The target was the ATP synthase epsilon chain: MSALKVELVAADRKVWEGEAASVSARSIDGELGILPGHTPLLGVLVTGDVRIHTGGGTETVTIDSGFLSVDHDRVVIVADNVDAASLTSAQTA

The starting binder was an antibody Fv, numbered sequentially along each chain: VH: QVQLVQSGAEVKKPGASVKVSCKASGYTFIRYFLHWVRQAPGQGLEWMGYIIPVIGETNYHQNFKDRVTMTRDTSISTAYMELSRLRSDDTAVYYCARLIQIEKQGISFDPWGQGTTVTVSS VL: DIVMSQSPSSLSASVGDRVTITCKSSQSIYNEFAGKNLLAWYQQKPGKSPKLLIYWASSRASGVPDRFSGSGSGTDFTLTISSLQPEDFATYYCQQELRGYTFGQGTKLEIK

Predicted starting complex, target first:
């Protein structure tokens, strides 16, 4: 099964990284759903949840603004302010 | 009008470096990947890498990664490509190009800069 | 890297001719999630930058004349120009986008 390689960066540090089956987010152009094989995209994110669907469950982070890039299954999410209280580290890896 | 305007032609000696600029206008610079592609005289197109302007992250083709540096200045919507330790086979036209989405999932390089001729000779 | 091989490397033709240029990839460039073959065709005239003609193997880019068409799937692709015009004498490149961004070596189309 193909997987995304995801990094979530907040302010000046990496907040989360891991493999995911999918990522969803709310962009200025509508809802984004990223699956393995997605074509290159650079999205402007608005207030809402970023959801990272992993084998261990869904990691959800609320952001106020940011950017999402995807290229050949590499996903980088950059957020200005992150409420990371609900993030669960992928410690089982 | 959407445009990428590159710096002028360069003549360099082997061992030197060259830095080519690419100024974007007519679109939101940080919203698109910016790629660099070169073309040696009488040869095909060779992809060198890209930069993600909003975050400055880069991805270089393996053939160039030890000699190329791609940067940008978002305040003036300008990307840069620097190639070091030049050799005669680096003589080429260097292009910047924007990667865009077409329809839902298609992609294309559009526009391309006008090209910058770099000549490396002793 | 996925290697893209074009044939012929050069071709002489007359205005009004039908020409066919082929492009073969070293592995399938079909993207299952998009449901498309990730192949583009570019036209480049001397001293000019490349211009997109075809994306997704067969979709014509905006403003590209109907005489240009693309076909093929998997590893084997074709660009066809149904009736050559004087402005079509150029070099044509295929490009894959499945893994990285690699171009074929080009096919130079010359006036006979």
């Amino acid at each position: 099964m193909s997987a995304l390689k995801v990094e979530l960066v907040a302010a000046d540090r990496k907040v989360w990284e891991g493999e995911a089956a999918s990522v969803s987010a709310r962009s200025i152009d509508g809802e984004l759903g990223i699956l393995p094989g997605h074509t290159p995209l650079l999205g402007v994110l608005v207030t809402g949840d970023v959801r990272i669907h992993t084998g261990g469950g869904t990691e959800t982070v609320t952001i106020d603004s940011g950017f999402l890039s995807v290229d050949h299954d590499r996903v980088v999410i950059v957020a200005d302010n992150v409420d990371a209280a609900s993030l669960t580290s992928a410690q089982t890896a | 009008q959407v445009q990428l305007v590159q710096s002028g032609a360069e003549v360099k000696k082997p061992g030197a470096s060259v830095k080519v600029s690419c100024k974007a206008s007519g679109y939101t610079f940080i919203r698109y990947f910016l790629h660099w592609v070169r073309q040696a005289p009488g040869q095909g197109l060779e992809w060198m890498g890209y930069i993600i302007p909003v975050i400055g992250e880069t991805n270089y083709h393996q053939n160039f990664k030890d000699r190329v540096t791609m940067t940008r200045d978002t305040s003036i919507s300008t990307a840069y490509m620097e190639l070091s330790r030049l050799r005669s086979d680096d003589t080429a036209v260097y292009y910047c190009a924007r990667l865009i989405q077409i329809e839902k999932q298609g992609i294309s390089f559009d526009p391309w800069g006008q090209g910058t001729t770099v000549t490396v000779s002793s | 890297d996925i290697v893209m091989s074009q044939s012929p490397s050069s071709l002489s033709a007359s205005v009004g001719d039908r020409v066919t240029i082929t492009c073969k990839s070293s592995q399938s460039i079909y993207n299952e999630f998009a449901g498309k073959n990730l192949l583009a065709w570019y036209q480049q005239k001397p001293g000019k930058s490349p211009k997109l003609l075809i994306y997704w193997a067969s979709s014509r880019a905006s403003g590209v004349p109907d005489r240009f068409s693309g076909s093929g799937s998997g590893t084997d692709f074709t660009l066809t120009i149904s009736s050559l015009q004087p402005e079509d004498f150029a070099t044509y490149y295929c490009q894959q986008e499945l893994r990285g961004y690699t171009f074929g070596q080009g096919t130079k189309l010359e006036i006979k």

The site combined a largely hydrophobic strand surface, including target L41, L42, V44, F67 and V78, with a loop running through G37 to P40 and a polar edge at D71, H72 and R74. Heavy-chain loops covered the strands, while light-chain loops reached target G37, D71 and H72. All structures and outcomes were computed, and none was confirmed by experiment. Each step mutated the parent, the best design up to that point.

The first step made light-chain E to Y at position 97 and L to N at position 98, and predicted affinity diminished. Both original residues had hydrogen-bonded to target H72 through their backbones. Such bonds need no particular side chain, so altered loop shape was one possible cause, but the variant could not be placed reliably.

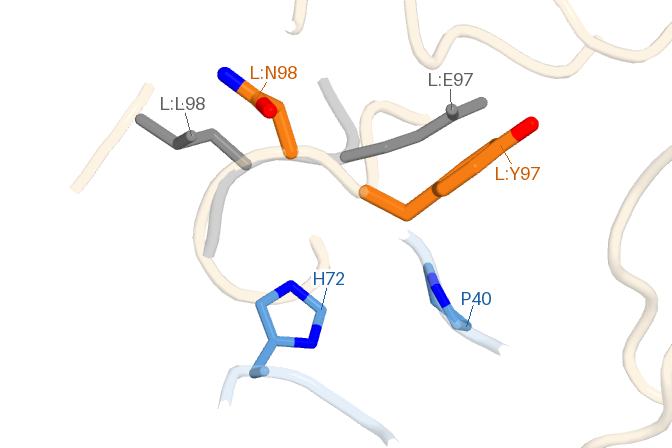
Light-chain E to Y at position 97 and L to N at position 98, with old side chains gray, new ones orange, and target P40 and H72 blue. These views use one predicted model apiece and draw its polar contacts as dashes; a bond that most other predictions lack is treated as absent in the text.

Heavy-chain I to L at position 52 was combined with light-chain N to R at position 31 and R to T at position 99, and computed affinity worsened. Heavy-chain I52 had rested against target L42, and light-chain N31 had hydrogen-bonded to the backbone of target G37. A long arginine may have fitted that short-range bond poorly, although no dependable structure emerged.

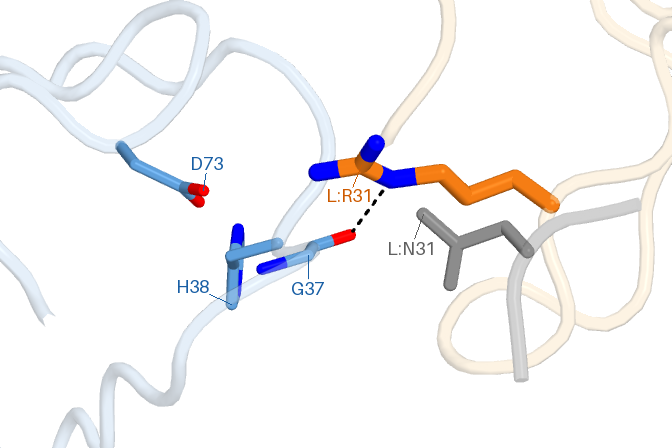
Light-chain N to R at position 31, beside target G37, H38 and D73.

The mutant carrying heavy-chain F to R at position 33 and V to A at position 54, with light-chain Y to D at position 101, was expected to bind less avidly than the parent. Heavy-chain F33 had covered target P40, L41 and S69, heavy-chain V54 had met target F67, and light-chain Y101 had hydrogen-bonded to target D71. The new geometry was uncertain, but exchanging aromatic rings for charges plausibly cost packing.

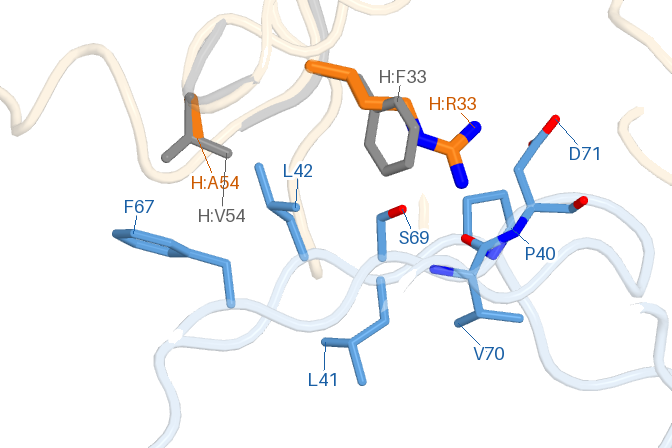
Heavy-chain F to R at position 33 and V to A at position 54, overlaid on the parent's pose near target P40, L41, F67 and S69.

With heavy-chain R to N at position 31 and E to Q at position 57 in place, modelled binding fell. The arginine had lain against target V44, and the glutamate had formed a salt bridge with target R74 despite the nearby like charge of target E7. Neutral glutamine could not keep that bridge, though its share of the loss was unknown and the new contacts were unresolved.

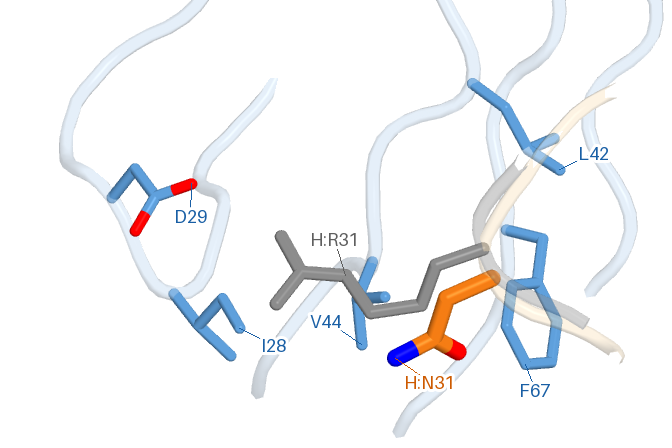
Heavy-chain R to N at position 31, near target I28, D29 and V44.

For light-chain N to T at position 31 and Y to W at position 101, predicted binding deteriorated relative to the parent. The original side chains had hydrogen-bonded to the target's G37 backbone and to its D71, respectively. Threonine is shorter and tryptophan lacks the hydroxyl, so both bonds may have suffered, but there was no trustworthy model to check.

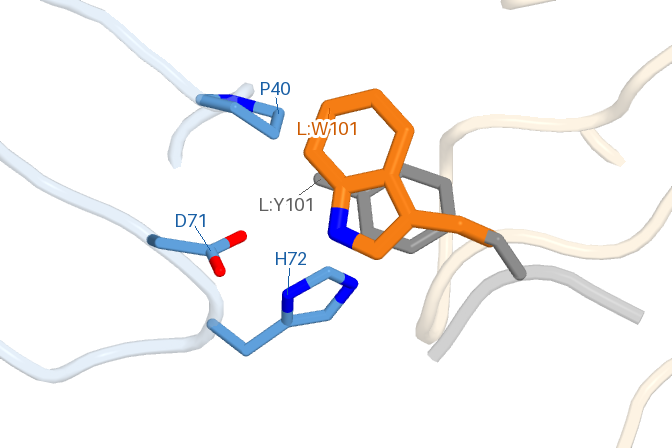
Light-chain Y to W at position 101, beside target P40, D71 and H72.

Light-chain R to I at position 99 and G to A at position 100 left computed affinity diminished. The arginine had only grazed target H72, whereas the glycine backbone had hydrogen-bonded to it. Glycine permits conformations that other residues resist, which this loop may have needed, although the variant's placement remained doubtful.

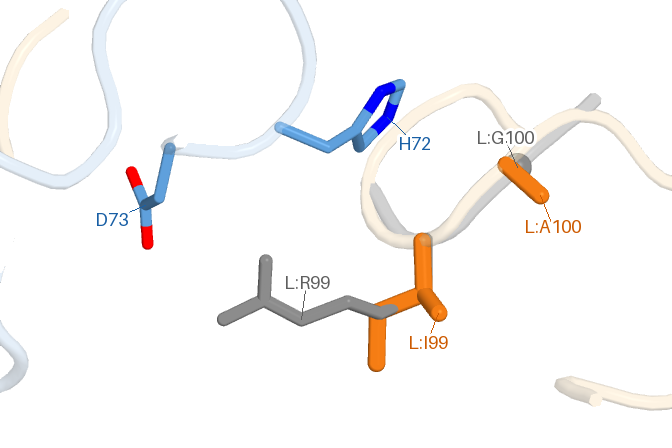
Light-chain R to I at position 99 and G to A at position 100, beside target H72 and D73.

The next step paired heavy-chain I to D at position 30 with I to L at position 52, and predicted affinity worsened. The isoleucines had contacted target F67 and L42, respectively. No reliable arrangement was obtained, but a carboxylate would be a poor partner for a phenyl ring, and leucine's different branching may also have mattered.

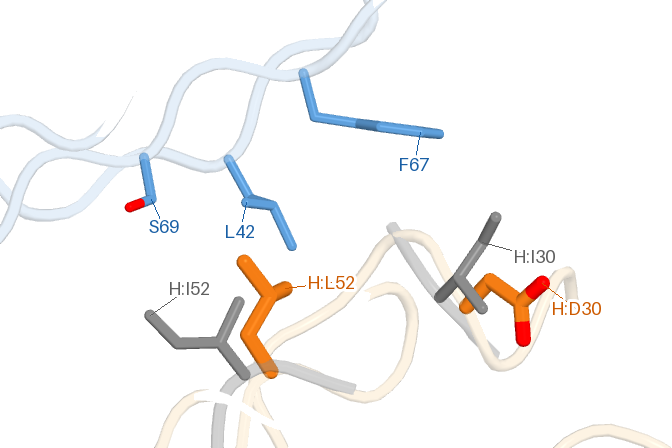
Heavy-chain I to D at position 30 and I to L at position 52, overlaid on the parent's pose near target L42, F67 and S69.

A mutant with heavy-chain Q to F at position 101 and light-chain F to M at position 33 was expected to bind less avidly. The glutamine had hydrogen-bonded to the backbone of target P40 and leaned on L41, while the light-chain ring had covered target G37. A phenylalanine side chain cannot make that bond, a possible explanation that the uncertain model left untested.

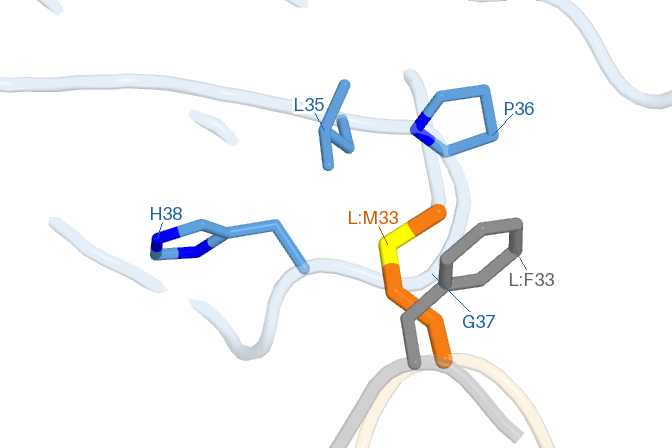
Light-chain F to M at position 33, overlaid on the parent's pose beside target L35 to H38.

With heavy-chain V to P at position 54 and light-chain L to Y at position 98 in place, predicted binding rose, and this variant replaced the starting design as parent. Proline kept valine's contact with target F67 and added L42, suggesting that its compact ring suited the hydrophobic patch. The tyrosine preserved the backbone hydrogen bond to target H72. Neither mutation was tested alone.

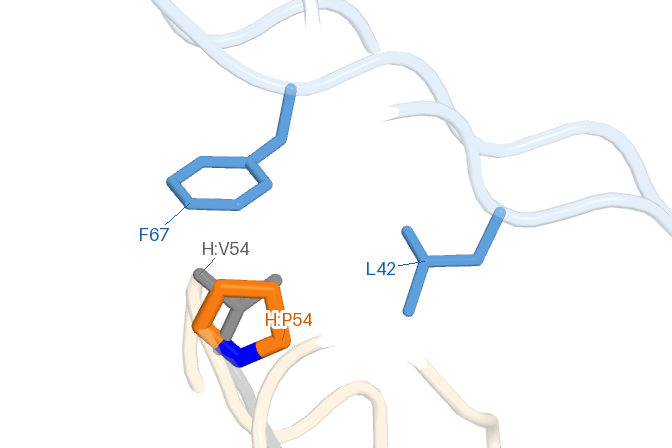
Heavy-chain V to P at position 54, beside target L42 and F67.

After heavy-chain Y to V at position 32 and light-chain R to T at position 99, modelled binding deteriorated sharply. The original residues had merely brushed target L42 and H72, respectively, and the variant had no credible placement, so the contacts did not explain the loss.

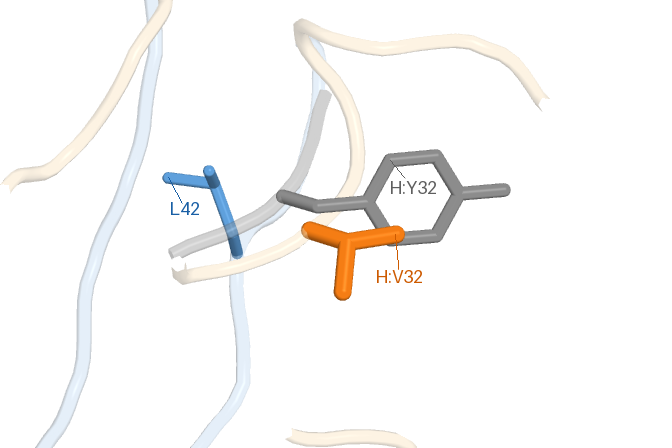
Heavy-chain Y to V at position 32, near target L42.

Heavy-chain I to L at position 30 and L to N at position 99, together with light-chain F to Y at position 33, diminished predicted affinity. The new leucine still met target F67, and the tyrosine added target L35 to contacts with P36 and G37. However, the asparagine scarcely reached target P40, and heavy-chain I107 lost its packing there. Heavy-chain Q101 switched its hydrogen bond from the target backbone at P40 to that at L42, while heavy-chain K104 gained one at target D29. The looser hold on P40 may have outweighed the additions.

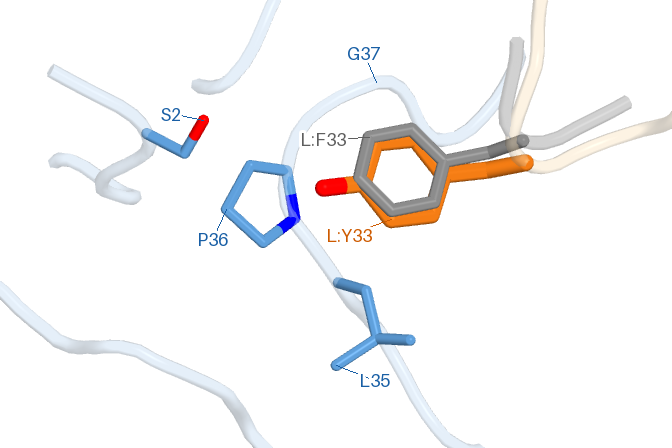
Light-chain F to Y at position 33, beside target L35, P36 and G37.

Heavy-chain Q to I at position 101 was then combined with light-chain E to H at position 97 and G to Q at position 100, and computed affinity worsened. Isoleucine gave up the hydrogen bond to target P40 and the packing against L41. Light-chain H97 kept its backbone bond to target H72, but light-chain Q100 did not. Those missing bonds probably contributed.

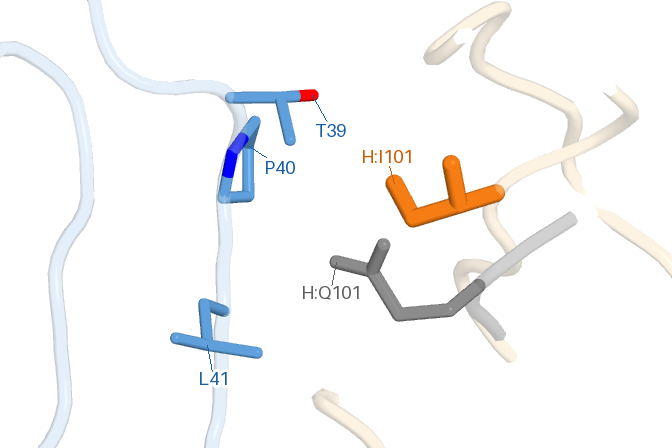
Heavy-chain Q to I at position 101, beside target T39, P40 and L41.

The mutant with heavy-chain I to W at position 55 and E to R at position 57 was expected to bind more avidly and became the parent. Isoleucine had touched target F67, V76 and V78, and the broader indole extended this coverage to L42 and S69. Arginine turned a like-charge approach to target E7 into a salt bridge. Fuller packing, charge pairing or both could have produced the gain.

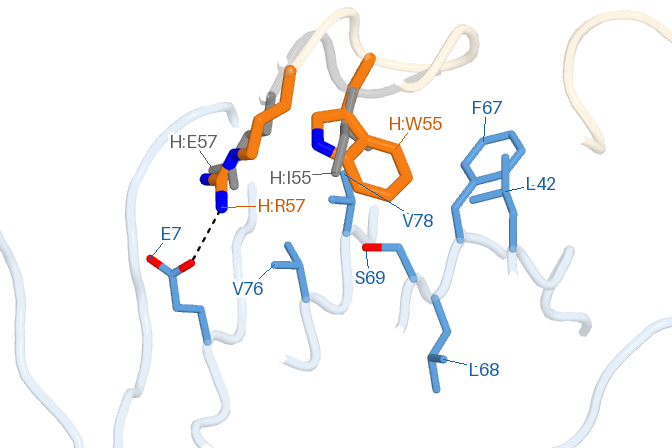
Heavy-chain I to W at position 55 and E to R at position 57, among target E7, L42, F67, S69, V76 and V78.

With heavy-chain R to Y at position 57 in place, alongside light-chain F to Y at position 33 and Y to F at position 101, predicted binding fell steeply. The mutations removed the charge that had paired with target E7 and the hydroxyl suited to bonding with target D71. Either loss could have mattered, but the complex was too uncertain to interpret.

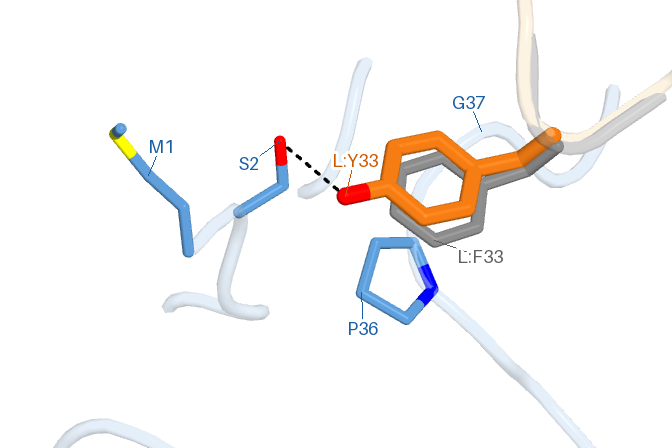
Light-chain F to Y at position 33, near target M1, S2, P36 and G37.

For heavy-chain R to E at position 57 and Q to H at position 105, with light-chain R to S at position 99, modelled binding improved, and the mutations were carried forward. The restored glutamate bridged to target R74 where arginine had bridged to E7, so either charge could find a partner. Histidine kept the backbone hydrogen bond to target T39, and serine, like its predecessor, only skimmed target H72. The contacts singled out no cause.

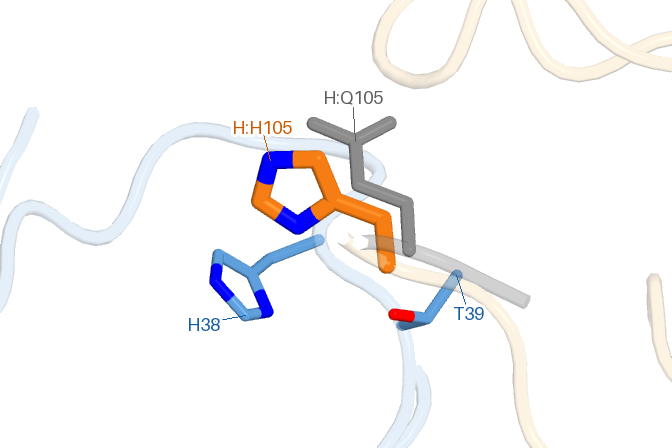
Heavy-chain Q to H at position 105, beside target H38 and T39.

Heavy-chain R to K at position 31, F to S at position 33 and Q to I at position 101 greatly diminished predicted affinity. In this parent, the arginine lay against target I28 and V44 and formed a salt bridge with D29, the phenylalanine covered target L41, L42 and S69, and the glutamine bonded to the backbone of target P40. Losing the ring and the amide plausibly hollowed out the interface, though the new arrangement could not be established.

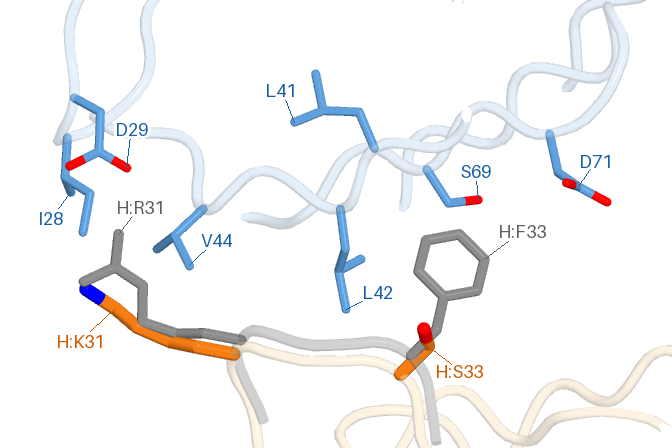
Heavy-chain R to K at position 31 and F to S at position 33, overlaid on the parent's pose near target D29, L41, L42, V44 and S69.

The best design overall had this sequence: VH: QVQLVQSGAEVKKPGASVKVSCKASGYTFIRYFLHWVRQAPGQGLEWMGYIIPPWGETNYHQNFKDRVTMTRDTSISTAYMELSRLRSDDTAVYYCARLIQIEKHGISFDPWGQGTTVTVSS VL: DIVMSQSPSSLSASVGDRVTITCKSSQSIYNEFAGKNLLAWYQQKPGKSPKLLIYWASSRASGVPDRFSGSGSGTDFTLTISSLQPEDFATYYCQQEYSGYTFGQGTKLEIK

It differed from the start in carrying heavy-chain P54, W55 and H105 and light-chain Y98 and S99. Its predicted binding ranked far above that of the starting design, and its interface was modelled with moderate confidence.

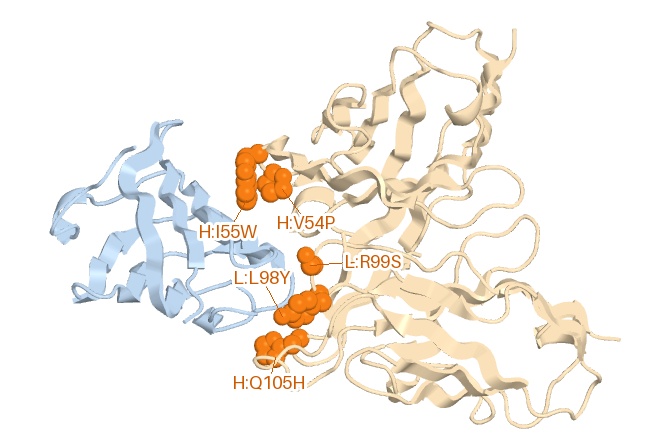
The whole final complex, with the target pale blue, the binder pale orange and side chains that differ from the start as orange spheres.

Because mutations always came in groups, preferences at single positions remained inferences. The predictions favored hydrophobic coverage of the target strands around L42 and F67, supplied by aliphatic heavy-chain I30 and I52, compact P54 and aromatic F33 and W55. At target P40, they favored nonpolar heavy-chain L99 and I107 beside the hydrogen-bonding amide of Q101. Target D71 was served by the hydroxyls of heavy-chain Y50 and light-chain Y101, target H72 by the light-chain backbone at positions 97, 98 and 100, and target G37 by the light-chain N31 amide and F33 ring. Charges suited positions with an opposite partner, as with heavy-chain R31 and E57 facing target D29 and R74. The predictions disfavored combinations that put small polar or charged residues at the hydrophobic positions, removed the heavy-chain Q101 amide or light-chain Y101 hydroxyl, or gave light-chain G100 a side chain.